# Side-chain preferences at the interface between a minibinder and a bacterial cupin

The surface covered by the binder is a patchwork of strands and loops, with a small helical contribution, on a bacterial cupin type-2 domain-containing protein. It offers nonpolar side chains, exposed backbone and several charged groups.

Target sequence: MFIFHKETTLEDLGNGVTRRILAHDGKMMAVEVNFEQGAIGPMHNHPHEQLTYVLSGEFEFTIGEEKHVVRAGDTLYKRPNIMHGCVCLKPGTLLDTFTPVREDFLKA

Starting minibinder, 93 residues: SRLDRIYKKLEKYVKDSKEVRKILEDFADGKLTEEELAEKLASRSEESIKGLRKHYKKFFGWPNPSIDVDGMSPEEFAKEFAFQFSENVKMLQ

Folding the sequences together gives this model.
């Protein structure tokens, strides 16, 4: 299965954040999330295991009790149900990968 | 402030938004514990609790599909809202 970026739908989540749902067949899901400078990914959790790869920009991430600045090329691992959030310091894009599929993203 | 995004949503979705905002600001300023925040939120009008509940995902962004705010009592919901607000205050300050 090939997912071509130009055929995906850009969804405006508000407050300087946009999202593209990419591949979501089988047990895995890939999602692109784009942030303007100063935009916030609020603290939250979910049962899905998550990897985040920083494609571009600079972000201050909070994962549990740890807080670090991350940049393009950095990878984040978020175990099931860990509280996490971020602040975008320089405009950029994250690649979020989930297992299992975030079915809640598909019902909107 | 970084909390202004939450406060703007209060103005849009909650009828007594000024009173709710004051409670949230008092917590963010360290004048209330998380438990006191939950108690004050739970004492808001039924219409205000309904507005906060209906728009819960809009206040805190990413939905957690394991949490069913519609099934909560007003007291349970107020605790959940207070927890989420507290976590965001910690991240943003």
């Amino acid at each position: 299965m090939f997912i071509f970026h130009k055929e995906t739908t850009l969804e405006d989540l508000g407050n300087g954040v946009t999202r593209r749902i990419l591949a979501h067949d089988g047990k895995m899901m890939a999602v692109e999330v784009n942030f303007e400078q100063g935009a916030i990914g609020p603290m939250h959790n979910h049962p899905h295991e998550q990897l985040t790869y920083v494609l571009s920009g600079e972000f201050e991430f909070t994962i549990g009790e740890e807080k670090h600045v991350v940049r393009a090329g950095d990878t984040l691992y978020k175990r099931p149900n860990i509280m996490h959030g971020c602040v975008c310091l320089k405009p950029g894009t994250l690649l979020d990968t989930f297992t299992p599929v975030r079915e809640d993203f598909l019902k909107a | 402030s970084r909390l202004d995004r939450i406060y703007k949503k209060l103005e849009k979705y909650v009828k007594d938004s000024k009173e709710v905002r004051k409670i949230l600001e008092d917590f963010a300023d360290g004048k209330l514990t998380e438990e006191e925040l939950a108690e004050k939120l739970a004492s808001r009008s039924e219409e205000s609790i309904k507005g906060l509940r209906k728009h819960y995902k809009k206040f805190f962004g990413w939905p957690n599909p394991s949490i069913d705010v519609d099934g909560m009592s007003p007291e349970e919901f107020a605790k959940e809202f207070a927890f989420q607000f507290s976590e965001n205050v910690k991240m943003l300050q």

Central to this surface is the target's stretch from Ile40 to Asn45, which includes Pro42, Met43 and His44. Around it lie the loop bearing Asn15, the strand from Gly85 to Val87, and the segment from Arg102 to Phe105.

All structures and effects on binding here are computed from a modelled interface, not measured. Each trial edits the binder and is compared with the baseline, the best design so far. Edits are carried forward only where stated.

## Trial 1: Lys9→Glu/Phe60→Arg

Binder Lys9, in helix 1, grazes target Asn15, while Phe60, in helix 4, lightly brushes target Pro42 and Met43. Changing them to glutamate and arginine is predicted to weaken binding. The variant cannot be placed reliably on the target, so contacts do not reveal which edit is responsible.

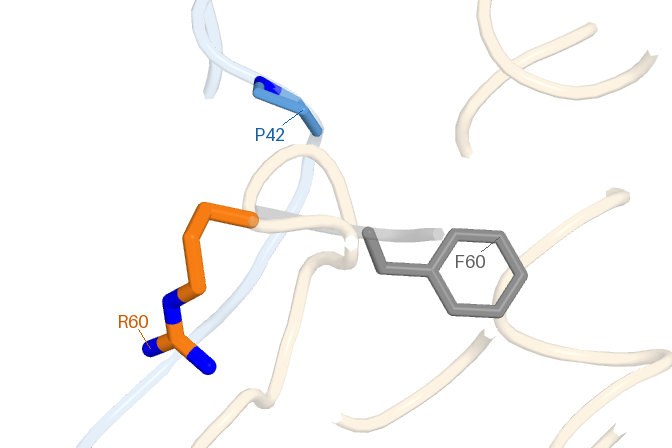
Phe60→Arg is overlaid on the earlier pose near target Pro42, with the old side chain gray, the new one orange and the target blue. These views use one predicted model apiece and draw its polar contacts as dashes; the text goes by what most predictions agree on, which may be fewer bonds.

## Trial 2: Pro63→Leu

Leucine replaces Pro63 of helix 4, whose backbone hydrogen-bonds to target Arg102. The edit is computed to be strongly favorable and enters the baseline. Leu63 keeps that bond and adds packing against target Gly41, Pro42 and His44, while binder Arg5 shifts from target Asn15 toward Gln37, Gly38 and Ala39. Leucine probably covers surface that the compact proline cannot reach.

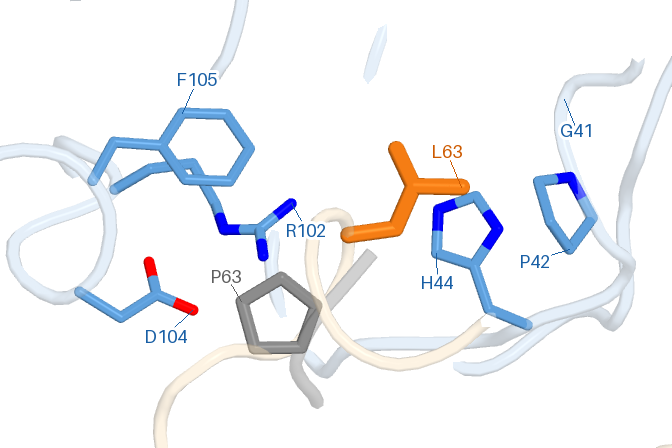
Pro63→Leu is shown with target Gly41, Pro42, His44 and Arg102.

## Trial 3: Arg2→Tyr/Asn64→His

Both edits fall in binder loops: Arg2 forms a salt bridge with target Glu60, and Asn64 hydrogen-bonds to target Arg102 and the Asn45 backbone. Together they are predicted to be very harmful. Tyr2 rests on target Ile40 and His64 on target His44, apparently a poor exchange for the polar links.

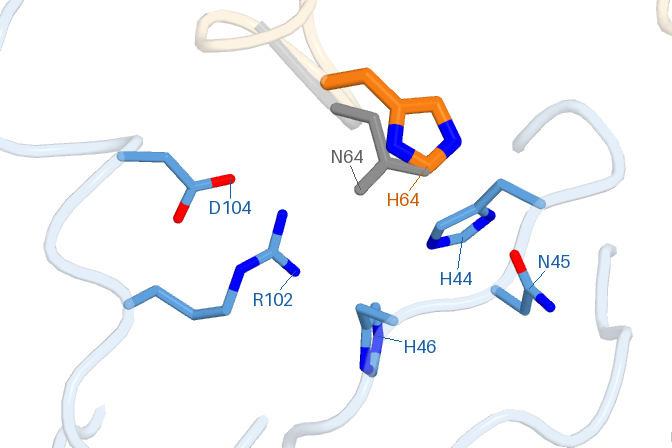
Asn64→His appears beside target His44, Asn45 and Arg102.

## Trial 4: Phe60→Leu/Leu63→Trp

Phe60 and Leu63 both lean on target Pro42, and Leu63 also meets target Gly41 and His44. Shrinking the first to leucine and enlarging the second to tryptophan is predicted to weaken binding greatly. No dependable arrangement of the complex emerges. Loss of the ring at 60, crowding at 63, or both could be responsible.

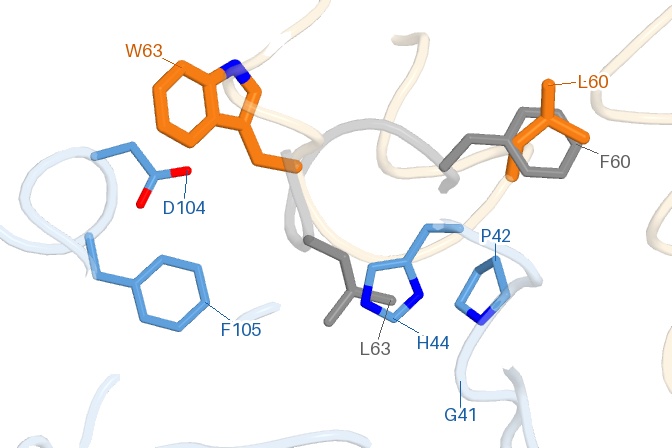
Leu63→Trp/Phe60→Leu is overlaid on the earlier pose near target Gly41, Pro42 and His44.

## Trial 5: Asn88→Met

Asn88, in helix 5, touches target Pro42 and Met43 and hydrogen-bonds to the Met43 backbone. Methionine here is computed to be strongly unfavorable, and the binder's placement becomes uncertain. The short amide probably serves as an anchor that a longer, nonpolar side chain cannot reproduce.

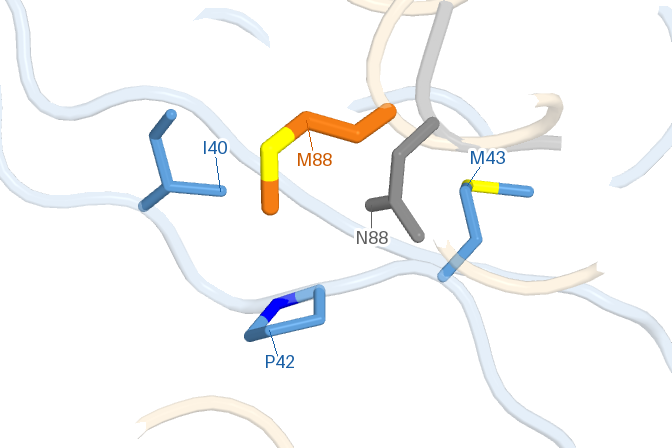
Asn88→Met is shown with target Ile40, Pro42 and Met43.

## Trial 6: Leu63→Glu

Glutamate replaces the leucine covering target Gly41, Pro42 and His44. Binding is predicted to weaken sharply, with no trustworthy pose. Burying a carboxylate on this patch would likely strip away its water with little compensation.

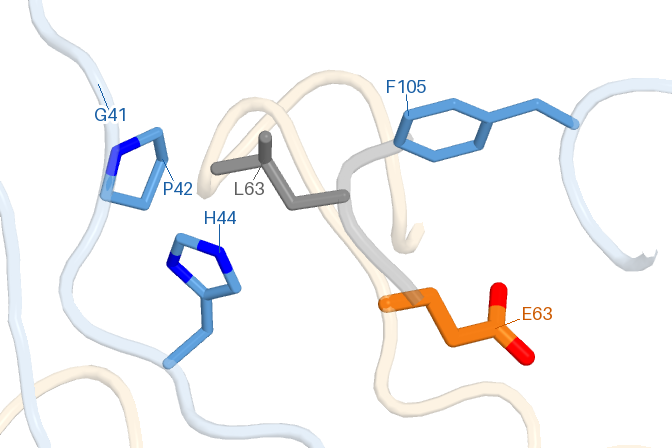
Leu63→Glu is overlaid on the earlier pose beside target Gly41, Pro42 and His44.

## Trial 7: Arg5→Asn/Leu92→Ile

Arg5, in helix 1, lies along target Gly38 to Ile40 and hydrogen-bonds to the Gln37 and Gly38 backbone; Leu92, in helix 5, touches target Ile40. The paired edit is computed to be unfavorable. Asn5 retains only the Gly38 bond, and Ile92 still meets Ile40. Either shorter reach at 5 or altered branching at 92 may matter.

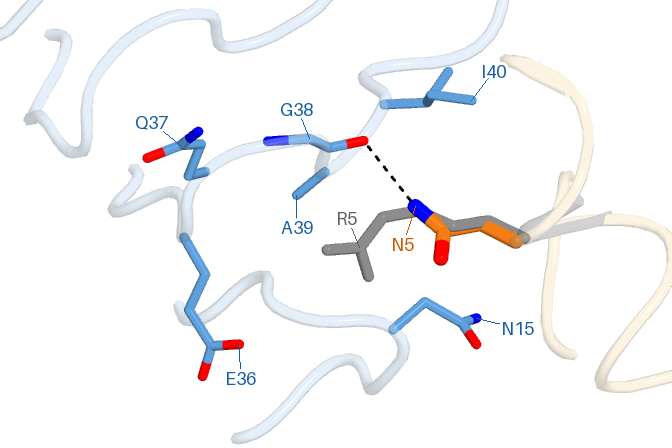
Arg5→Asn appears with target Asn15 and Glu36 through Ile40.

## Trial 8: Lys9→Leu

Binder Lys9 rests against target Asn15 in the baseline. Substituting leucine is predicted to be very harmful. Leu9 still touches Asn15, but binder Lys58 and Phe59 lose their contacts with it, and binder Asn64 loses its bond to target Arg102. A nonpolar side chain may be a poor neighbor for the Asn15 amide.

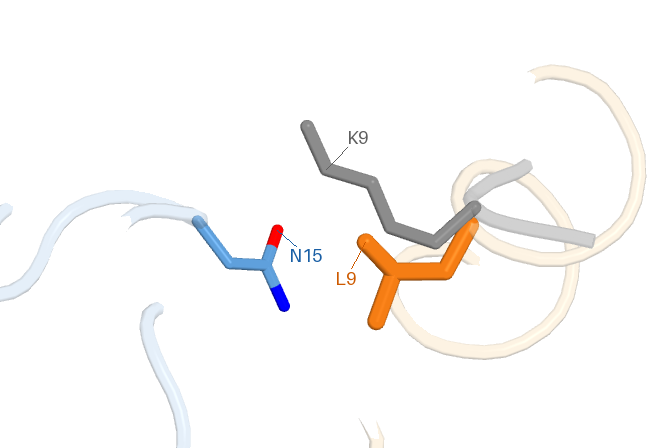
Lys9→Leu is shown beside target Asn15.

## Trial 9: Phe60→Val

Valine takes the place of the binder ring lying on target Pro42. This is computed to be strongly unfavorable. Val60 scarcely reaches Pro42, and binder Arg5, Phe59 and Leu63 lose packing on target Ile40, Asn15 and Gly41, respectively. The large ring seems to support the surrounding interface as well as its own contact.

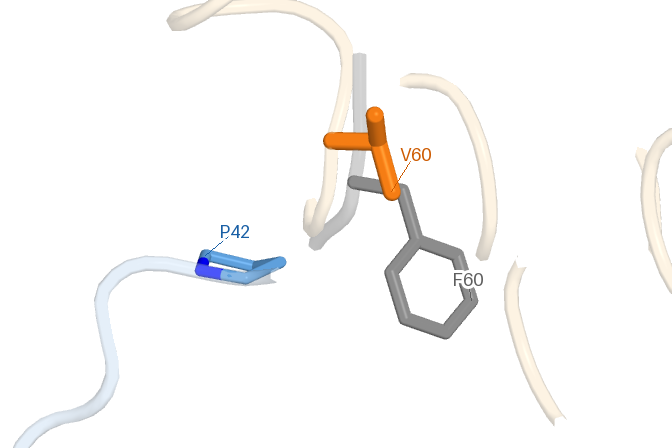
Phe60→Val is shown beside target Pro42.

## Trial 10: Arg5→Glu/Glu87→Lys

Two binder charges are reversed: Arg5, which runs along target Gln37 to Ile40, and Glu87 of helix 5, which rests on target Met43 and Met83. The combination is predicted to be harmless, without improving on the baseline. Glu5 touches only Ile40, Lys87 keeps both methionine contacts, and binder Lys90 gains a salt bridge with target Glu65. That bridge may offset the lost hydrogen bonds.

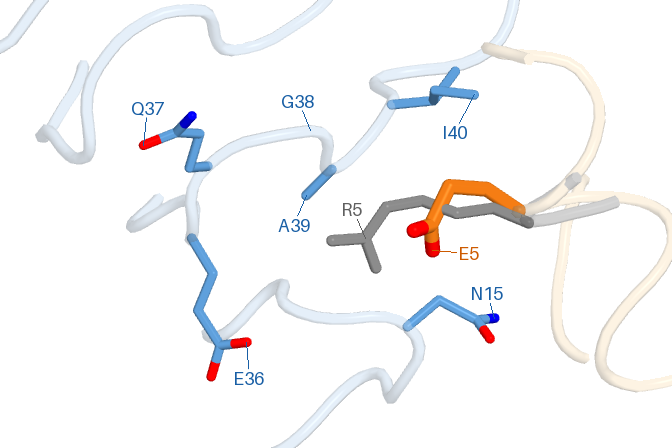
Arg5→Glu appears with target Asn15 and Glu36 through Ile40.

## Trial 11: Leu63→Asn/Glu87→Tyr

Asparagine replaces Leu63 over target Gly41, Pro42 and His44, and tyrosine replaces Glu87 against target Met43 and Met83. The pair is predicted to weaken binding severely, leaving the pose unresolved. A polar residue at 63 is a plausible cause, given the glutamate result, though Tyr87 may contribute.

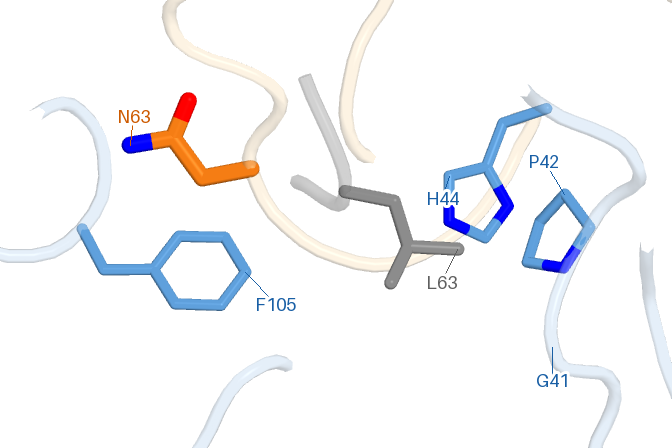
Leu63→Asn is overlaid on the earlier pose near target Gly41, Pro42 and His44.

## Trial 12: Phe60→Tyr/Glu80→Lys

Phe60 sits on target Pro42, whereas Glu80, in helix 5, has no persistent target contact. Changing them to tyrosine and lysine is predicted to be helpful, and both join the baseline. Tyr60 preserves the ring contact with Pro42, Lys80 finds no lasting partner, and binder Arg5 trades a backbone bond with target Gln37 for one with Asn15. These contacts do not clearly explain the gain or assign it to either edit.

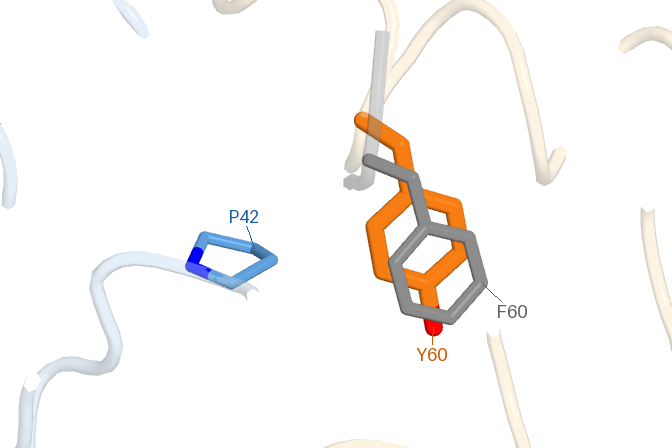
Phe60→Tyr is shown beside target Pro42.

## Trial 13: Ser43→Gly

Binder Ser43, in helix 3, makes no consistent contact with the target. Glycine here is computed to be neutral, and the baseline stands. Gly43 likewise has no regular partner, which probably explains the indifference.

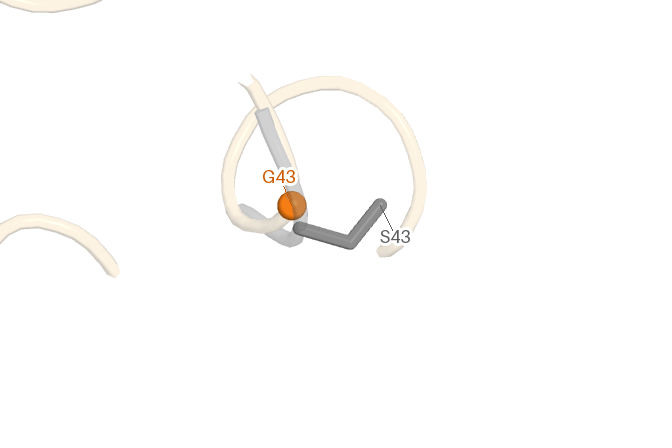
Ser43→Gly is shown with no target residue near enough to draw.

## Trial 14: Arg2→His/Leu92→Phe

Arg2 pairs with target Glu60, and Leu92 contacts target Ile40. Introducing histidine and phenylalanine is predicted to be harmful. Both new rings touch target Val87 and Phe92 keeps Ile40, but the salt bridge disappears. Its loss may be the cost, as in trial 3, although neither trial edits Arg2 alone.

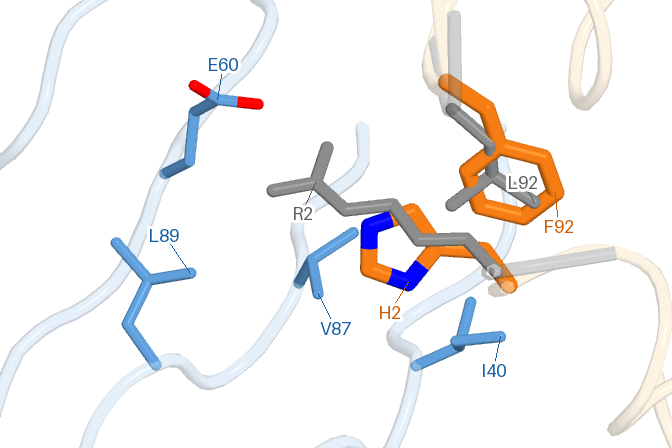
Arg2→His/Leu92→Phe appears with target Ile40, Glu60, Val87 and Leu89.

## Trial 15: Pro65→Ala/Gln93→Glu

Binder loop residue Pro65 nestles against target Asp104 and Phe105, while the terminal Gln93 just skims target Lys67. The double edit is computed to be strongly unfavorable. Ala65 keeps Asp104 but loses Phe105, and Glu93 remains marginal. Losing proline's packing and rigidity is a likely explanation, though the added charge cannot be excluded.

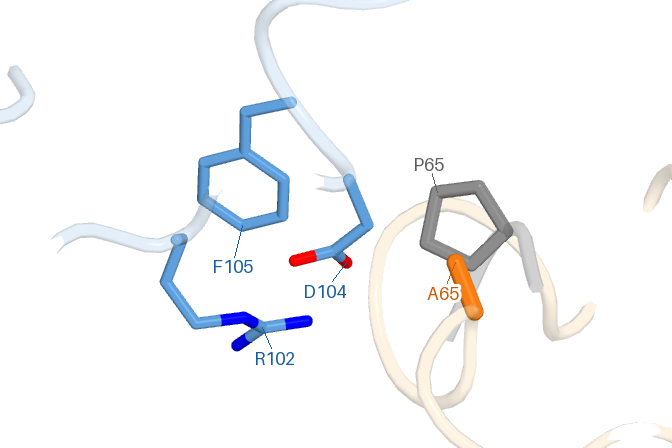
Pro65→Ala is shown with target Arg102, Asp104 and Phe105.

## Trial 16: Asn64→Trp

Tryptophan replaces Asn64, which links the target's Asn45 backbone and Arg102 through hydrogen bonds. The edit is predicted to weaken binding. Trp64 keeps the Asn45 bond and lies against target His44 and Asn45, but gives up Arg102. As with histidine here, ring packing appears not to repay the lost polar contact.

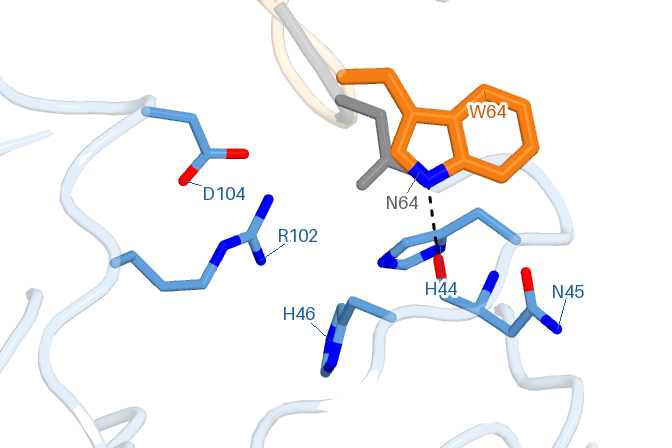
Asn64→Trp appears beside target His44, Asn45 and Arg102.

## Trial 17: Met91→Phe

Met91, in helix 5, fits against target Met43, Gly85 and Cys86, with its backbone bonded to target Lys67. Phenylalanine is computed to be unfavorable. It retains these contacts and also reaches target Ile40, Pro42, Thr62 and Val87, so lost packing at 91 is not the explanation. A rigid ring may fit less comfortably than flexible methionine.

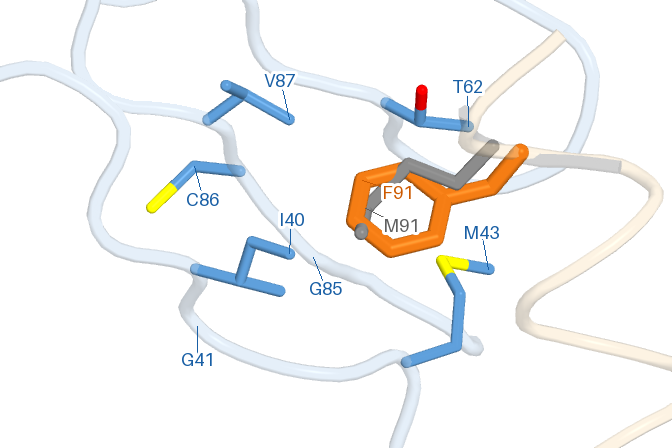
Met91→Phe is shown among target Ile40, Met43, Thr62 and Gly85 through Val87.

## Trial 18: Lys9→Asn

Binder Lys9 now hydrogen-bonds to target Asn15. Replacing it with asparagine is predicted to strengthen binding, and the edit enters the baseline. Asn9 also bonds to Asn15, while binder Arg5 gains a salt bridge with target Glu36, a bond to the Gln37 backbone and packing on Ala39. A short, neutral amide may satisfy Asn15 while letting the nearby arginine settle.

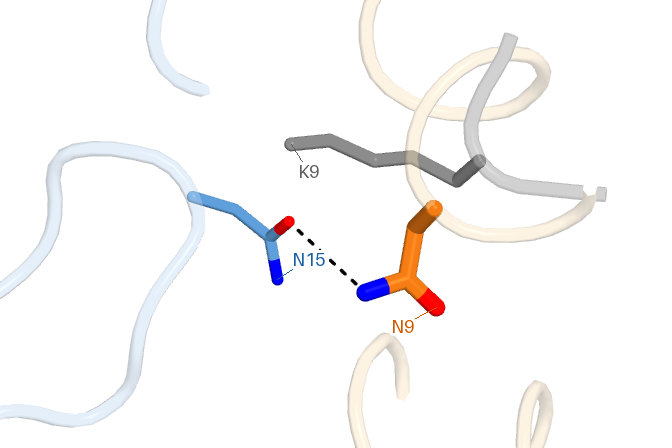
Lys9→Asn is shown beside target Asn15.

## Trial 19: Lys90→Tyr

Lys90, in helix 5, has only glancing contact with target Lys67. Tyrosine is predicted to leave binding about the same and is not retained. Tyr90 touches target Thr62 and bonds through its backbone to Lys67, but these additions apparently contribute little.

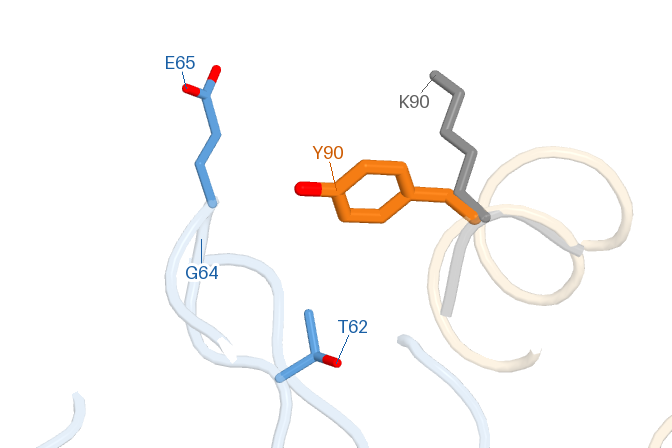
Lys90→Tyr appears with target Thr62, Gly64 and Glu65.

## The design carrying Lys9→Asn/Phe60→Tyr/Pro63→Leu/Glu80→Lys

The best design overall is the baseline reached in trial 18. It is predicted to bind far better than the starting design, and its interface is modelled with confidence.

Final sequence: SRLDRIYKNLEKYVKDSKEVRKILEDFADGKLTEEELAEKLASRSEESIKGLRKHYKKFYGWLNPSIDVDGMSPEEFAKKFAFQFSENVKMLQ

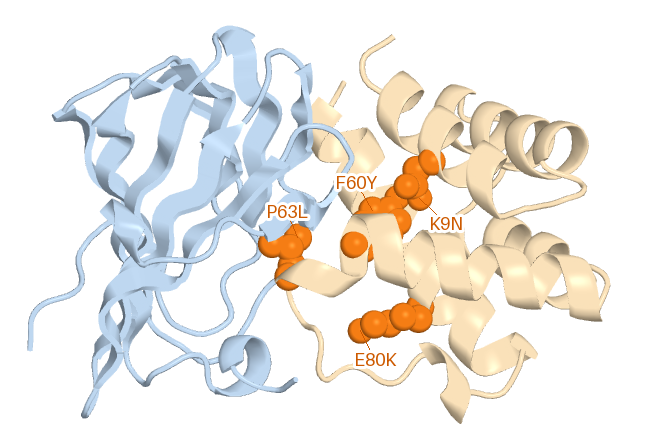
The whole final complex shows the target in pale blue and the binder in pale orange, with side chains that differ from the start as orange spheres.

## What the target wants from a binder

The predictions favor close coverage of target Pro42 and its neighbors. Leucine at binder position 63 gives the clearest gain, whereas glutamate fares badly, as do paired edits containing asparagine or tryptophan there. Position 60 appears to need an aromatic ring; tyrosine is in the best design, but its contribution is not separated from that of Lys80.

Around this center, the predictions favor short amides on the binder: Asn88 for the target's Met43 backbone, Asn64 for target Asn45 and Arg102, and Asn9 for target Asn15. A hydrophobic replacement at any of them is computed to be unfavorable. Methionine is preferred to phenylalanine at binder position 91. Paired edits suggest, less firmly, keeping Pro65 against target Phe105 and Arg2 opposite target Glu60. Binder Arg5 is well connected but replaceable in at least one combination, and binder positions 43 and 90 tolerate the edits tried.

The changes to avoid, on these predictions, are charge at position 63, a small side chain at 60, and bulk gained at the expense of a hydrogen bond, since touching more of this target does not by itself improve the computed binding.